# Swapping residues in a nanobody against YjcF

The target is the putative N-acetyltransferase YjcF from Planctomycetia.

Target sequence: MEFVTIQWCTPLYQEALDLRHEVLRKPLGISFSPEDLDAEHSDRHFGVTVDGVLVATLSARPLDGGAVKFRQMAVAPEHQNKGIGAFLMRNAEELLGDSGVRSFRLHAREEATGFYEKLGYQNVDAPFVEVGIPHQAMQKHVGA

Starting nanobody, numbered sequentially along the chain: EVQLVESGGGLVQAGGSLRLSCVASGIDISLDTMAWYRQPPGNERDWVATIDGTITDYADSVKGRFTVSRDNAKNTLYLQMNSLEPEDTATYYCWDTDYLIWGQGTLVTVSS

A model of the two together, with the target as the first chain:
């Protein structure tokens, strides 16, 4: 499996959007809005390929103060529970850390908080509902 | 300095309406997931509403009566509260879930 960067508005980005829709939005019966997709032009996009096929994707949105928010984690159903999500997260953290990022934030579905805890994330603040699903804000700091 | 400042609270009779505002300074909230919480007297903070892009979510107790929105040009989050009931009496807080910053709260009192 191979970690890749994805350029916004390329064919590989379209593969990432299709994967997100299948994993994140189709089960909920909703679609991404044009406004939300357009806002992603300034985000960093990453993926994992297996035999040239995109099987996982993740985006990082810069926050003021040198932190990033990870968004839109999706792993193809047939590749879940095989360590691909962790591989994607670790490589993205390393790449962003090499460019100076020291704080990583995300919104985890409550059912997925255990996955992020194993990667060193901690719950912060109160739970909330997003897209009809309970979520928890989580954060990881990496020392200088 | 980064802060969220709520306003628009006050005393209102049951059946009335209020519009709360949350003005952000020192950060741009336009792409953030923002939420409203409330803390009834003597109780824990309860989630009220979330806005993320164009998607909104509401607690069952306020659905159909409350509307969350934002004006990105003013860097301001809103909560429109209609058909208010005494059970809506609480201190209302806005929360930026991306930056993990809370406002100071604004008190809403609904009289019977």
């Amino acid at each position: 499996m191979e970690f890749v960067t994805i350029q916004w508005c390329t064919p590989l980005y379209q593969e990432a959007l299709d994967l997100r829709h299948e994993v994140l939005r189709k089960p909920l019966g909703i679609s991404f809005s044009p406004e939300d997709l357009d806002a992603e032009h300034s985000d960093r996009h990453f993926g994992v390929t297996v035999d040239g096929v995109l099987v996982a994707t993740l985006s990082a949105r810069p926050l003021d103060g040198g932190a990033v928010k990870f968004r839109q984690m999706a792993v193809a159903p047939e590749h879940q529970n095989k360590g691909i999500g962790a591989f994607l997260m670790r490589n993205a953290e390393e790449l962003l850390g090499d460019s100076g990022v020291r704080s990583f934030r995300l919104h985890a579905r409550e059912e997925a908080t255990g996955f992020y805890e194993k990667l060193g994330y901690q719950n912060v603040d109160a739970p909330f509902v997003e897209v009809g699903i309970p979520h928890q804000a989580m954060q990881k700091h990496v020392g200088a | 300095e980064v802060q969220l400042v709520e306003s628009g609270g006050g005393l209102v009779q049951a059946g009335g309406s209020l519009r709360l505002s949350c003005v952000a300074s020192g950060i741009d909230i336009s792409l953030d997931t923002m939420a409203w919480y409330r803390q009834p007297p003597g109780n824990e903070r309860d989630w009220v509403a979330t806005i993320d892009g164009t998607i909104t979510d509401y607690a069952d107790s306020v659905k159909g009566r409350f509307t969350v929105s934002r004006d990105n040009a003013k860097n301001t989050l809103y909560l429109q509260m209609n058909s208010l009931e005494p059970e809506d009496t609480a201190t209302y807080y806005c929360w930026d879930t991306d930056y993990l910053i809370w406002g100071q709260g604004t008190l809403v009192t609904v009289s019977s």

Every structure and outcome here comes from a computed prediction of the interface, and none from an experiment.

## 1. T50F

The binder's T50, in CDR2, hydrogen-bonds to the backbone of the target's V129. Swapping it for phenylalanine is strongly disfavored by the calculation, and the starting design remains the running best. The variant cannot be placed reliably on the target. Phenylalanine has no hydroxyl to offer the backbone, and its ring is probably too large for the space.

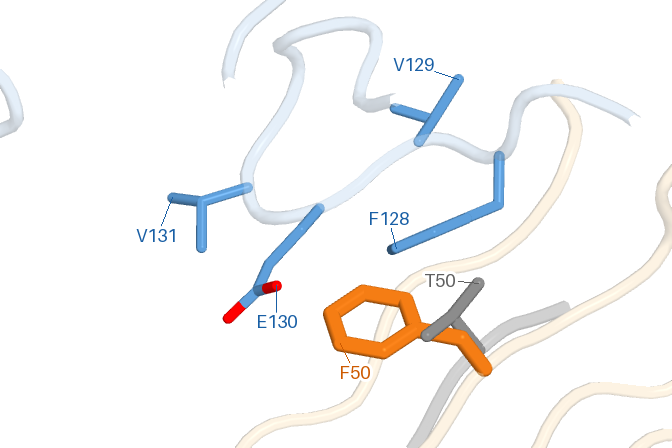
T50F beside target residues F128 to V131, with the old side chain in gray, the new one in orange and the target in blue. The close-ups each come from a single predicted structure, whose polar contacts are dashed; some don't hold up in repeat predictions, and the text doesn't count them.

## 2. D52K

This swap reverses the charge of the binder's D52, a CDR2 residue lying against the target's similarly negative E130. It is predicted to be neutral and is not kept. K52 forms a salt bridge with E130 but also sits near the target's positive R71, and the binder's D98 loses its backbone hydrogen bond to target R105. The gains and losses may simply cancel.

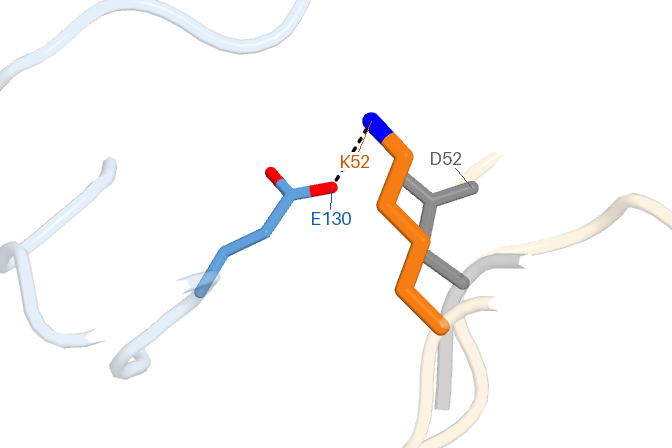
D52K next to the target's E130.

## 3. D57L

In CDR2, the binder's D57 rests against the target's V129, E130 and V131 and hydrogen-bonds to the backbone of V131 and G132. With leucine here, the modelled interface deteriorates sharply. No dependable binding arrangement emerges. Leucine resembles aspartate in shape, but its side chain cannot accept hydrogen bonds, so it probably leaves this target loop without a polar partner.

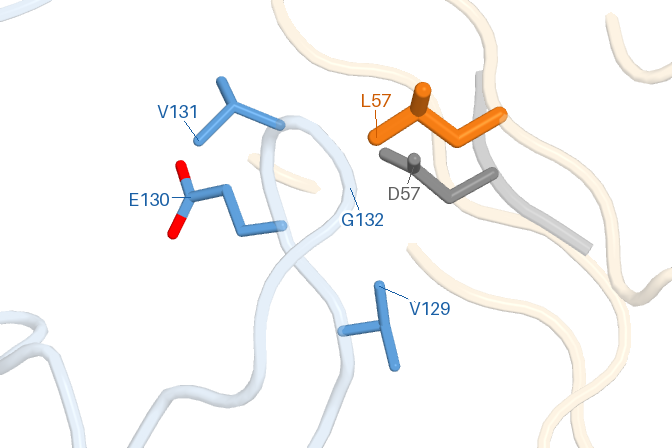
D57L against the target loop from V129 to G132.

## 4. D98R

The binder's D98, in CDR3, forms a salt bridge with the target's K69 and hydrogen-bonds to H107, while its backbone bonds to R105. Arginine in its place causes a large decrease in predicted affinity. The position of the nanobody becomes uncertain. A long, positive side chain would be expected to repel K69 and fit poorly where aspartate sat.

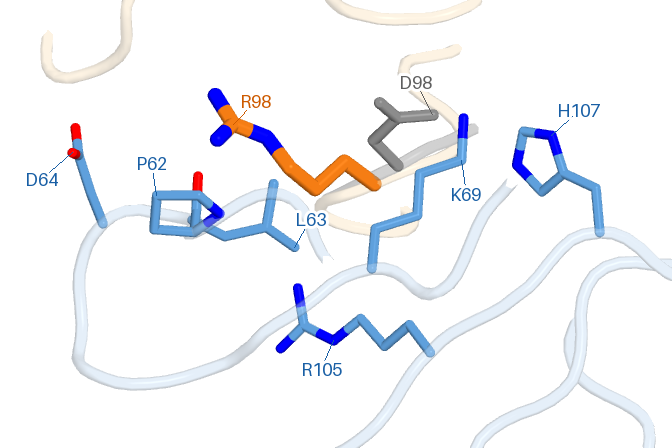
D98R, overlaid on the earlier design's pose, among target residues including K69, R105 and H107.

## 5. T33P

Proline replaces the binder's T33, a CDR1 residue that touches the target's H107 and hydrogen-bonds to E130. The swap is predicted to be deleterious, so the starting design is still the running best. The modelled complex is too uncertain to yield new contacts. Proline lacks both a polar side chain and a backbone NH, and it may also distort the local fold.

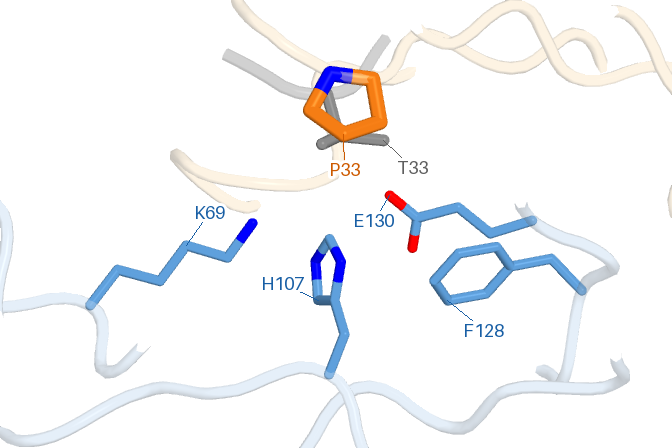
T33P near the target's K69, H107, F128 and E130.

## 6. Y99E

The binder's Y99, in CDR3, lies against the target's L63 and D64 and hydrogen-bonds to the D64 backbone. Glutamate here is favored by the calculation, and this variant becomes the running best. E99 retains those contacts and adds a salt bridge to target R105. Elsewhere, binder I27 now touches target D64, and binder L100 touches R105. The new charge pair probably outweighs the cost of placing an acid near D64.

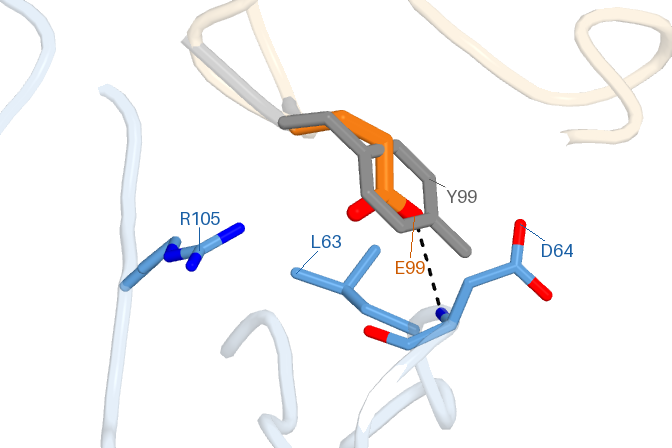
Y99E with the target's L63, D64 and R105.

## 7. L100E

With Y99E in place, this swap puts another glutamate into CDR3, where the binder's L100 nestles against the target's R105 and V124. Predicted affinity decreases steeply, and leucine stays. E100 still touches V124 but loses R105 and forms no salt bridge with it. The position seems to need nonpolar packing: a nearby arginine does not guarantee that an acid can pair with it.

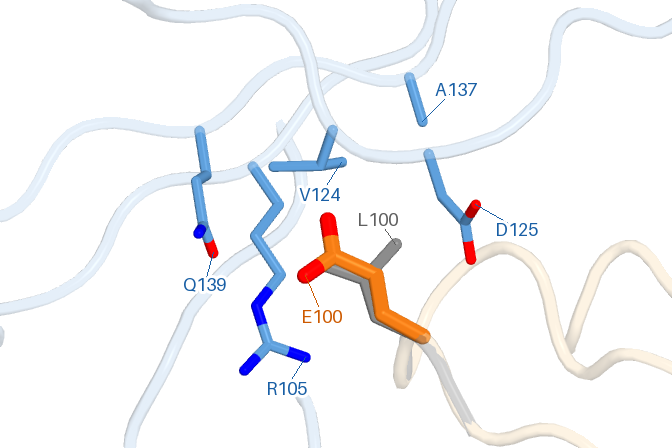
L100E among target residues including R105, V124 and D125.

## 8. T33N

Asparagine offers a different polar group in place of the binder's T33, which contacts the target's H107 and hydrogen-bonds to E130. The calculation disfavors the variant, and it is dropped. N33 makes the same contacts as threonine, so they do not explain the result.

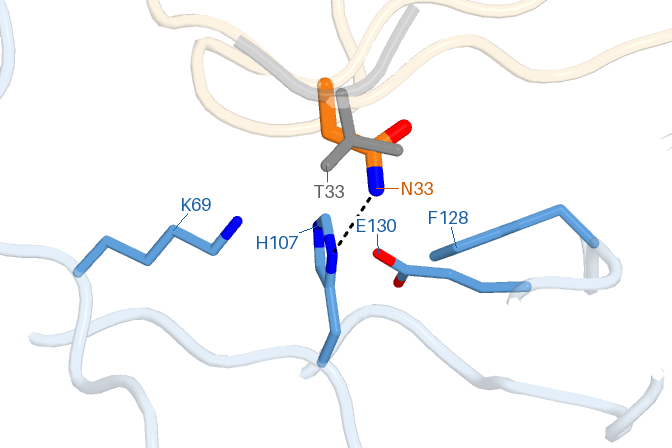
T33N beside the target's K69, H107, F128 and E130.

## 9. D57F

An aromatic ring replaces the binder's D57, the CDR2 residue bonded to the target backbone at V131 and G132. This is predicted to be highly deleterious. As with leucine, the nanobody finds no well-defined placement. The likely shared cause is the loss of side-chain hydrogen bonding, perhaps compounded here by bulk.

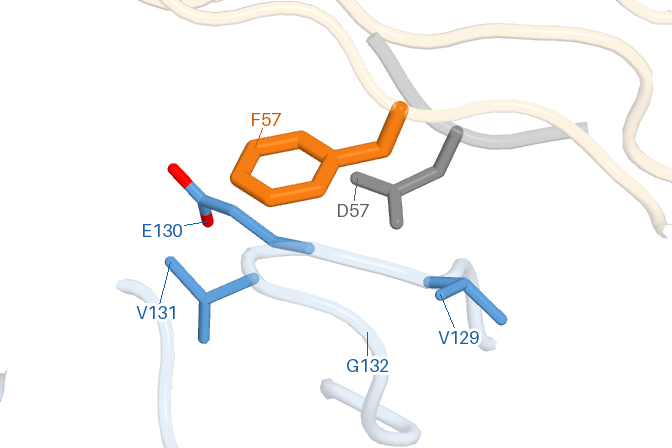
D57F beside the target's V129, E130, V131 and G132.

## 10. D28N

The binder's D28, in CDR1, only grazes the target's D64. Asparagine preserves its size and removes its charge. Predicted affinity increases, and D28N joins Y99E in the running best. N28 has no consistent contact with the target in this variant, so no new bond accounts for the gain. Weaker repulsion from D64 is one possibility.

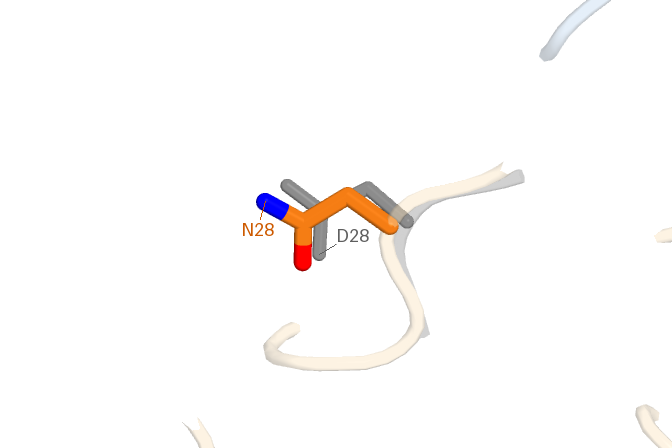
D28N on the binder, with no target residue near enough to be drawn.

## 11. D98I

Isoleucine, branched and nonpolar, takes the place of the binder's D98, the partner of the target's K69, R105 and H107. The modelled interface deteriorates severely, and the swap is discarded. No trustworthy structure of the complex results. Since isoleucine is uncharged, this suggests that losing the carboxylate is costly even without the repulsion arginine could bring.

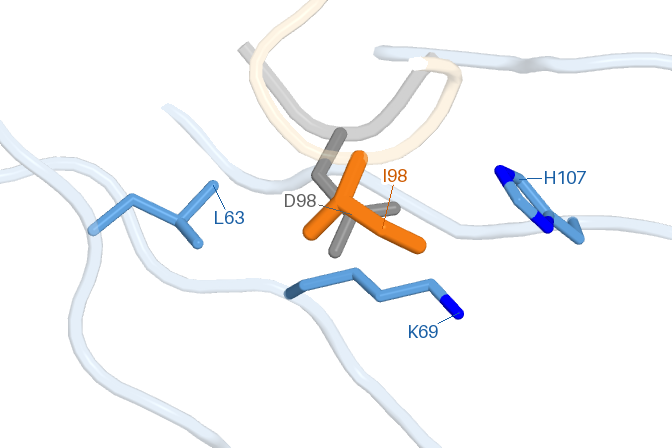
D98I near the target's L63, K69 and H107.

## 12. D57S

Serine is a smaller, uncharged alternative to the binder's D57, which lies along target V129 to V131 and bonds to the backbone of V131 and G132. The swap is disfavored by the calculation, though less heavily than leucine or phenylalanine. S57 keeps the hydrogen bond to V131 but loses the bond to G132 and the packing. A hydroxyl apparently does only part of the carboxylate's job.

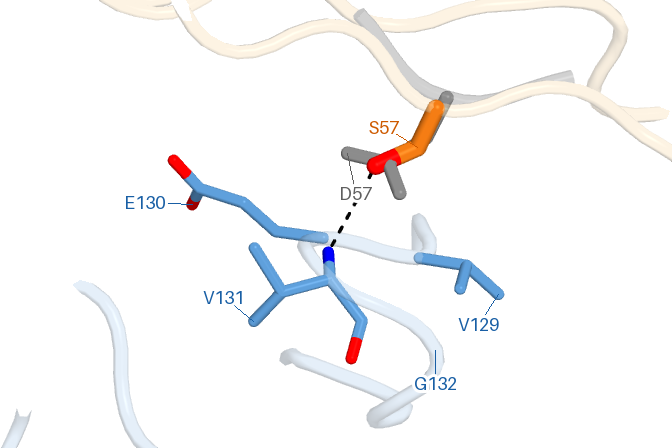
D57S along target residues V129 to G132.

## 13. D98E

This swap keeps the charge of the binder's D98 and adds a methylene to the side chain that meets the target's K69 and H107. Predicted affinity decreases, less than with arginine or isoleucine, and aspartate stays. E98 retains the K69 salt bridge and the backbone bond to R105, but loses the hydrogen bond to H107. Aspartate's shorter reach seems to let it serve K69 and H107 together.

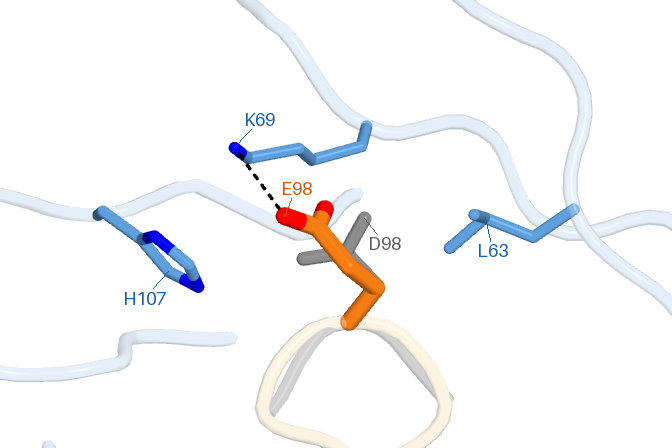
D98E with the target's L63, K69 and H107.

## 14. T97I

The binder's T97, in CDR3, touches the target's F128 and hydrogen-bonds to H107 through both side chain and backbone. With isoleucine, the modelled interface improves, and the running best now carries Y99E, D28N and T97I.

I97 gives up the side-chain hydrogen bond, keeps the backbone one, and lies against both H107 and F128. These rings probably suit a branched nonpolar neighbor. Shifts elsewhere may contribute too: binder T33 switches its hydrogen bond from target E130 to K69, the binder's N28 backbone bonds to target D64, and binder T54 bonds to target S33. Binder L31 and I55 lose touch with target A39 and V131, respectively.

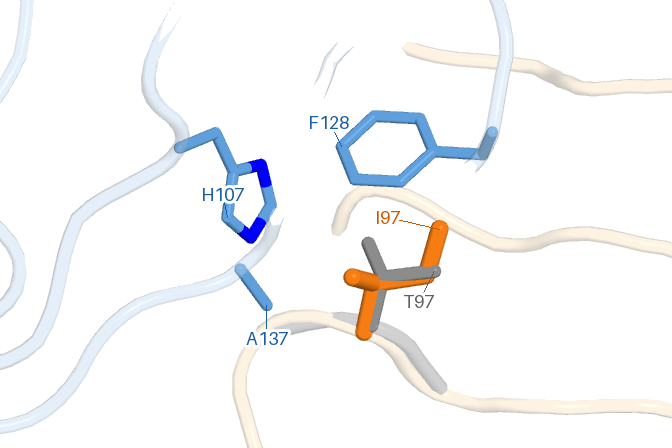
T97I beside the target's H107, F128 and A137.

## 15. D52G

Glycine removes the side chain of the binder's D52, which still sits against the target's negative E130. The swap is predicted to be deleterious and is not retained. G52 hardly reaches E130, and binder T54 and W102 lose packing against target S33 and A126, respectively. Since lysine is tolerated here, having a side chain may matter more than its charge. Glycine may also loosen CDR2.

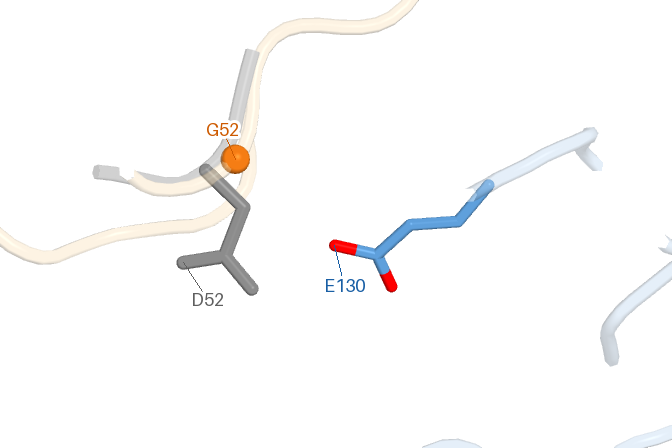
D52G next to the target's E130.

## 16. I97F

Phenylalanine enlarges the binder's I97, which rests against the target's H107 and F128. The calculation strongly disfavors it, so isoleucine stays. F97 keeps those contacts and also reaches target A126, but the hydrogen bonds from binder T33 to target K69 and from binder T54 to target S33 disappear. The ring may be large enough to shift the nanobody and disturb other parts of the interface.

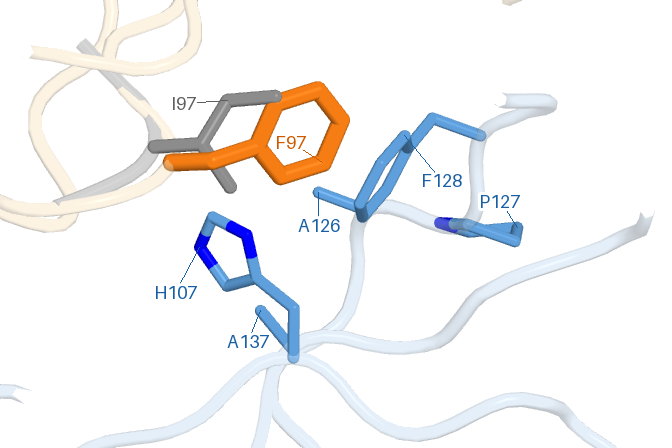
I97F among target residues including H107, A126 and F128.

## 17. T33D

In the running best, the binder's T33 hydrogen-bonds to the target's K69 and touches H107. Aspartate here leaves predicted affinity about the same and is not adopted. D33 forms a salt bridge with K69 and a hydrogen bond with H107, but also lies near the target's E130. Attraction and repulsion plausibly offset each other.

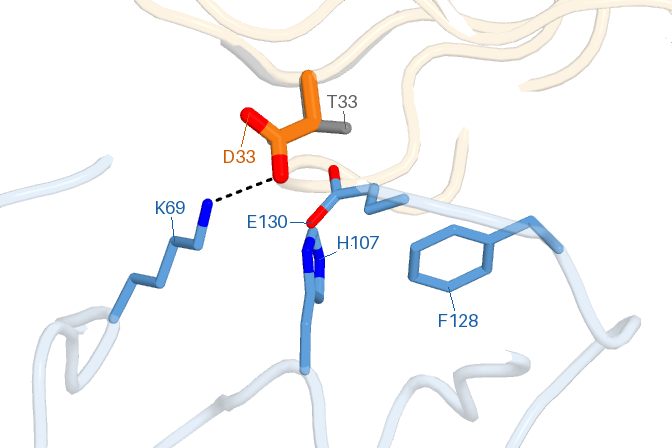
T33D with the target's K69, H107, F128 and E130.

## What this target wants from a binder

The best design overall carries D28N, T97I and Y99E. The calculation strongly favors it over the start and models its interface with confidence.

Final sequence: EVQLVESGGGLVQAGGSLRLSCVASGINISLDTMAWYRQPPGNERDWVATIDGTITDYADSVKGRFTVSRDNAKNTLYLQMNSLEPEDTATYYCWDIDELIWGQGTLVTVSS

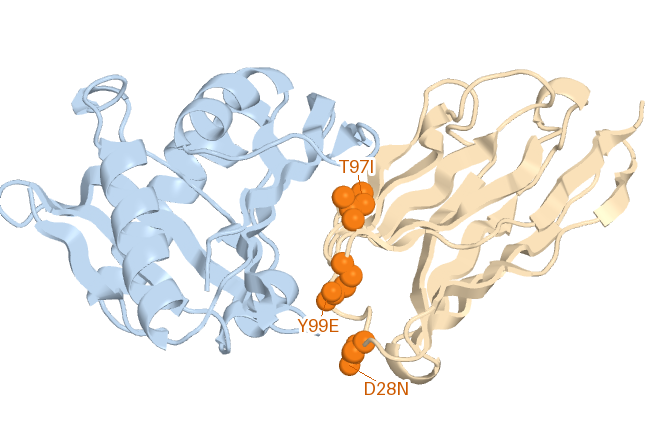
The whole final complex, with the target in pale blue, the binder in pale orange and the side chains of N28, I97 and E99 as orange spheres.

The predictions favor aspartates at binder positions 57 and 98. D57 holds the target backbone at V131 and G132, while D98 engages K69 and H107. Every replacement tried at either position is disfavored, even glutamate at 98.

Around D98, they favor a medium-sized nonpolar residue at 97 against the target's H107 and F128, glutamate at 99 to pair with R105, and leucine at 100 against R105 and V124. Neutral asparagine is preferred to aspartate at 28, near target D64. Position 33 accepts threonine or aspartate, and position 52 accepts either charge. The binder's Y37, W47, W95 and W102 cover the target stretch from D125 to V129, although no swap tests them.

On these predictions, the things to avoid are phenylalanine at 50 or 97, nonpolar residues at 57 or 98, arginine at 98, glutamate at 100, proline or asparagine at 33, and glycine at 52.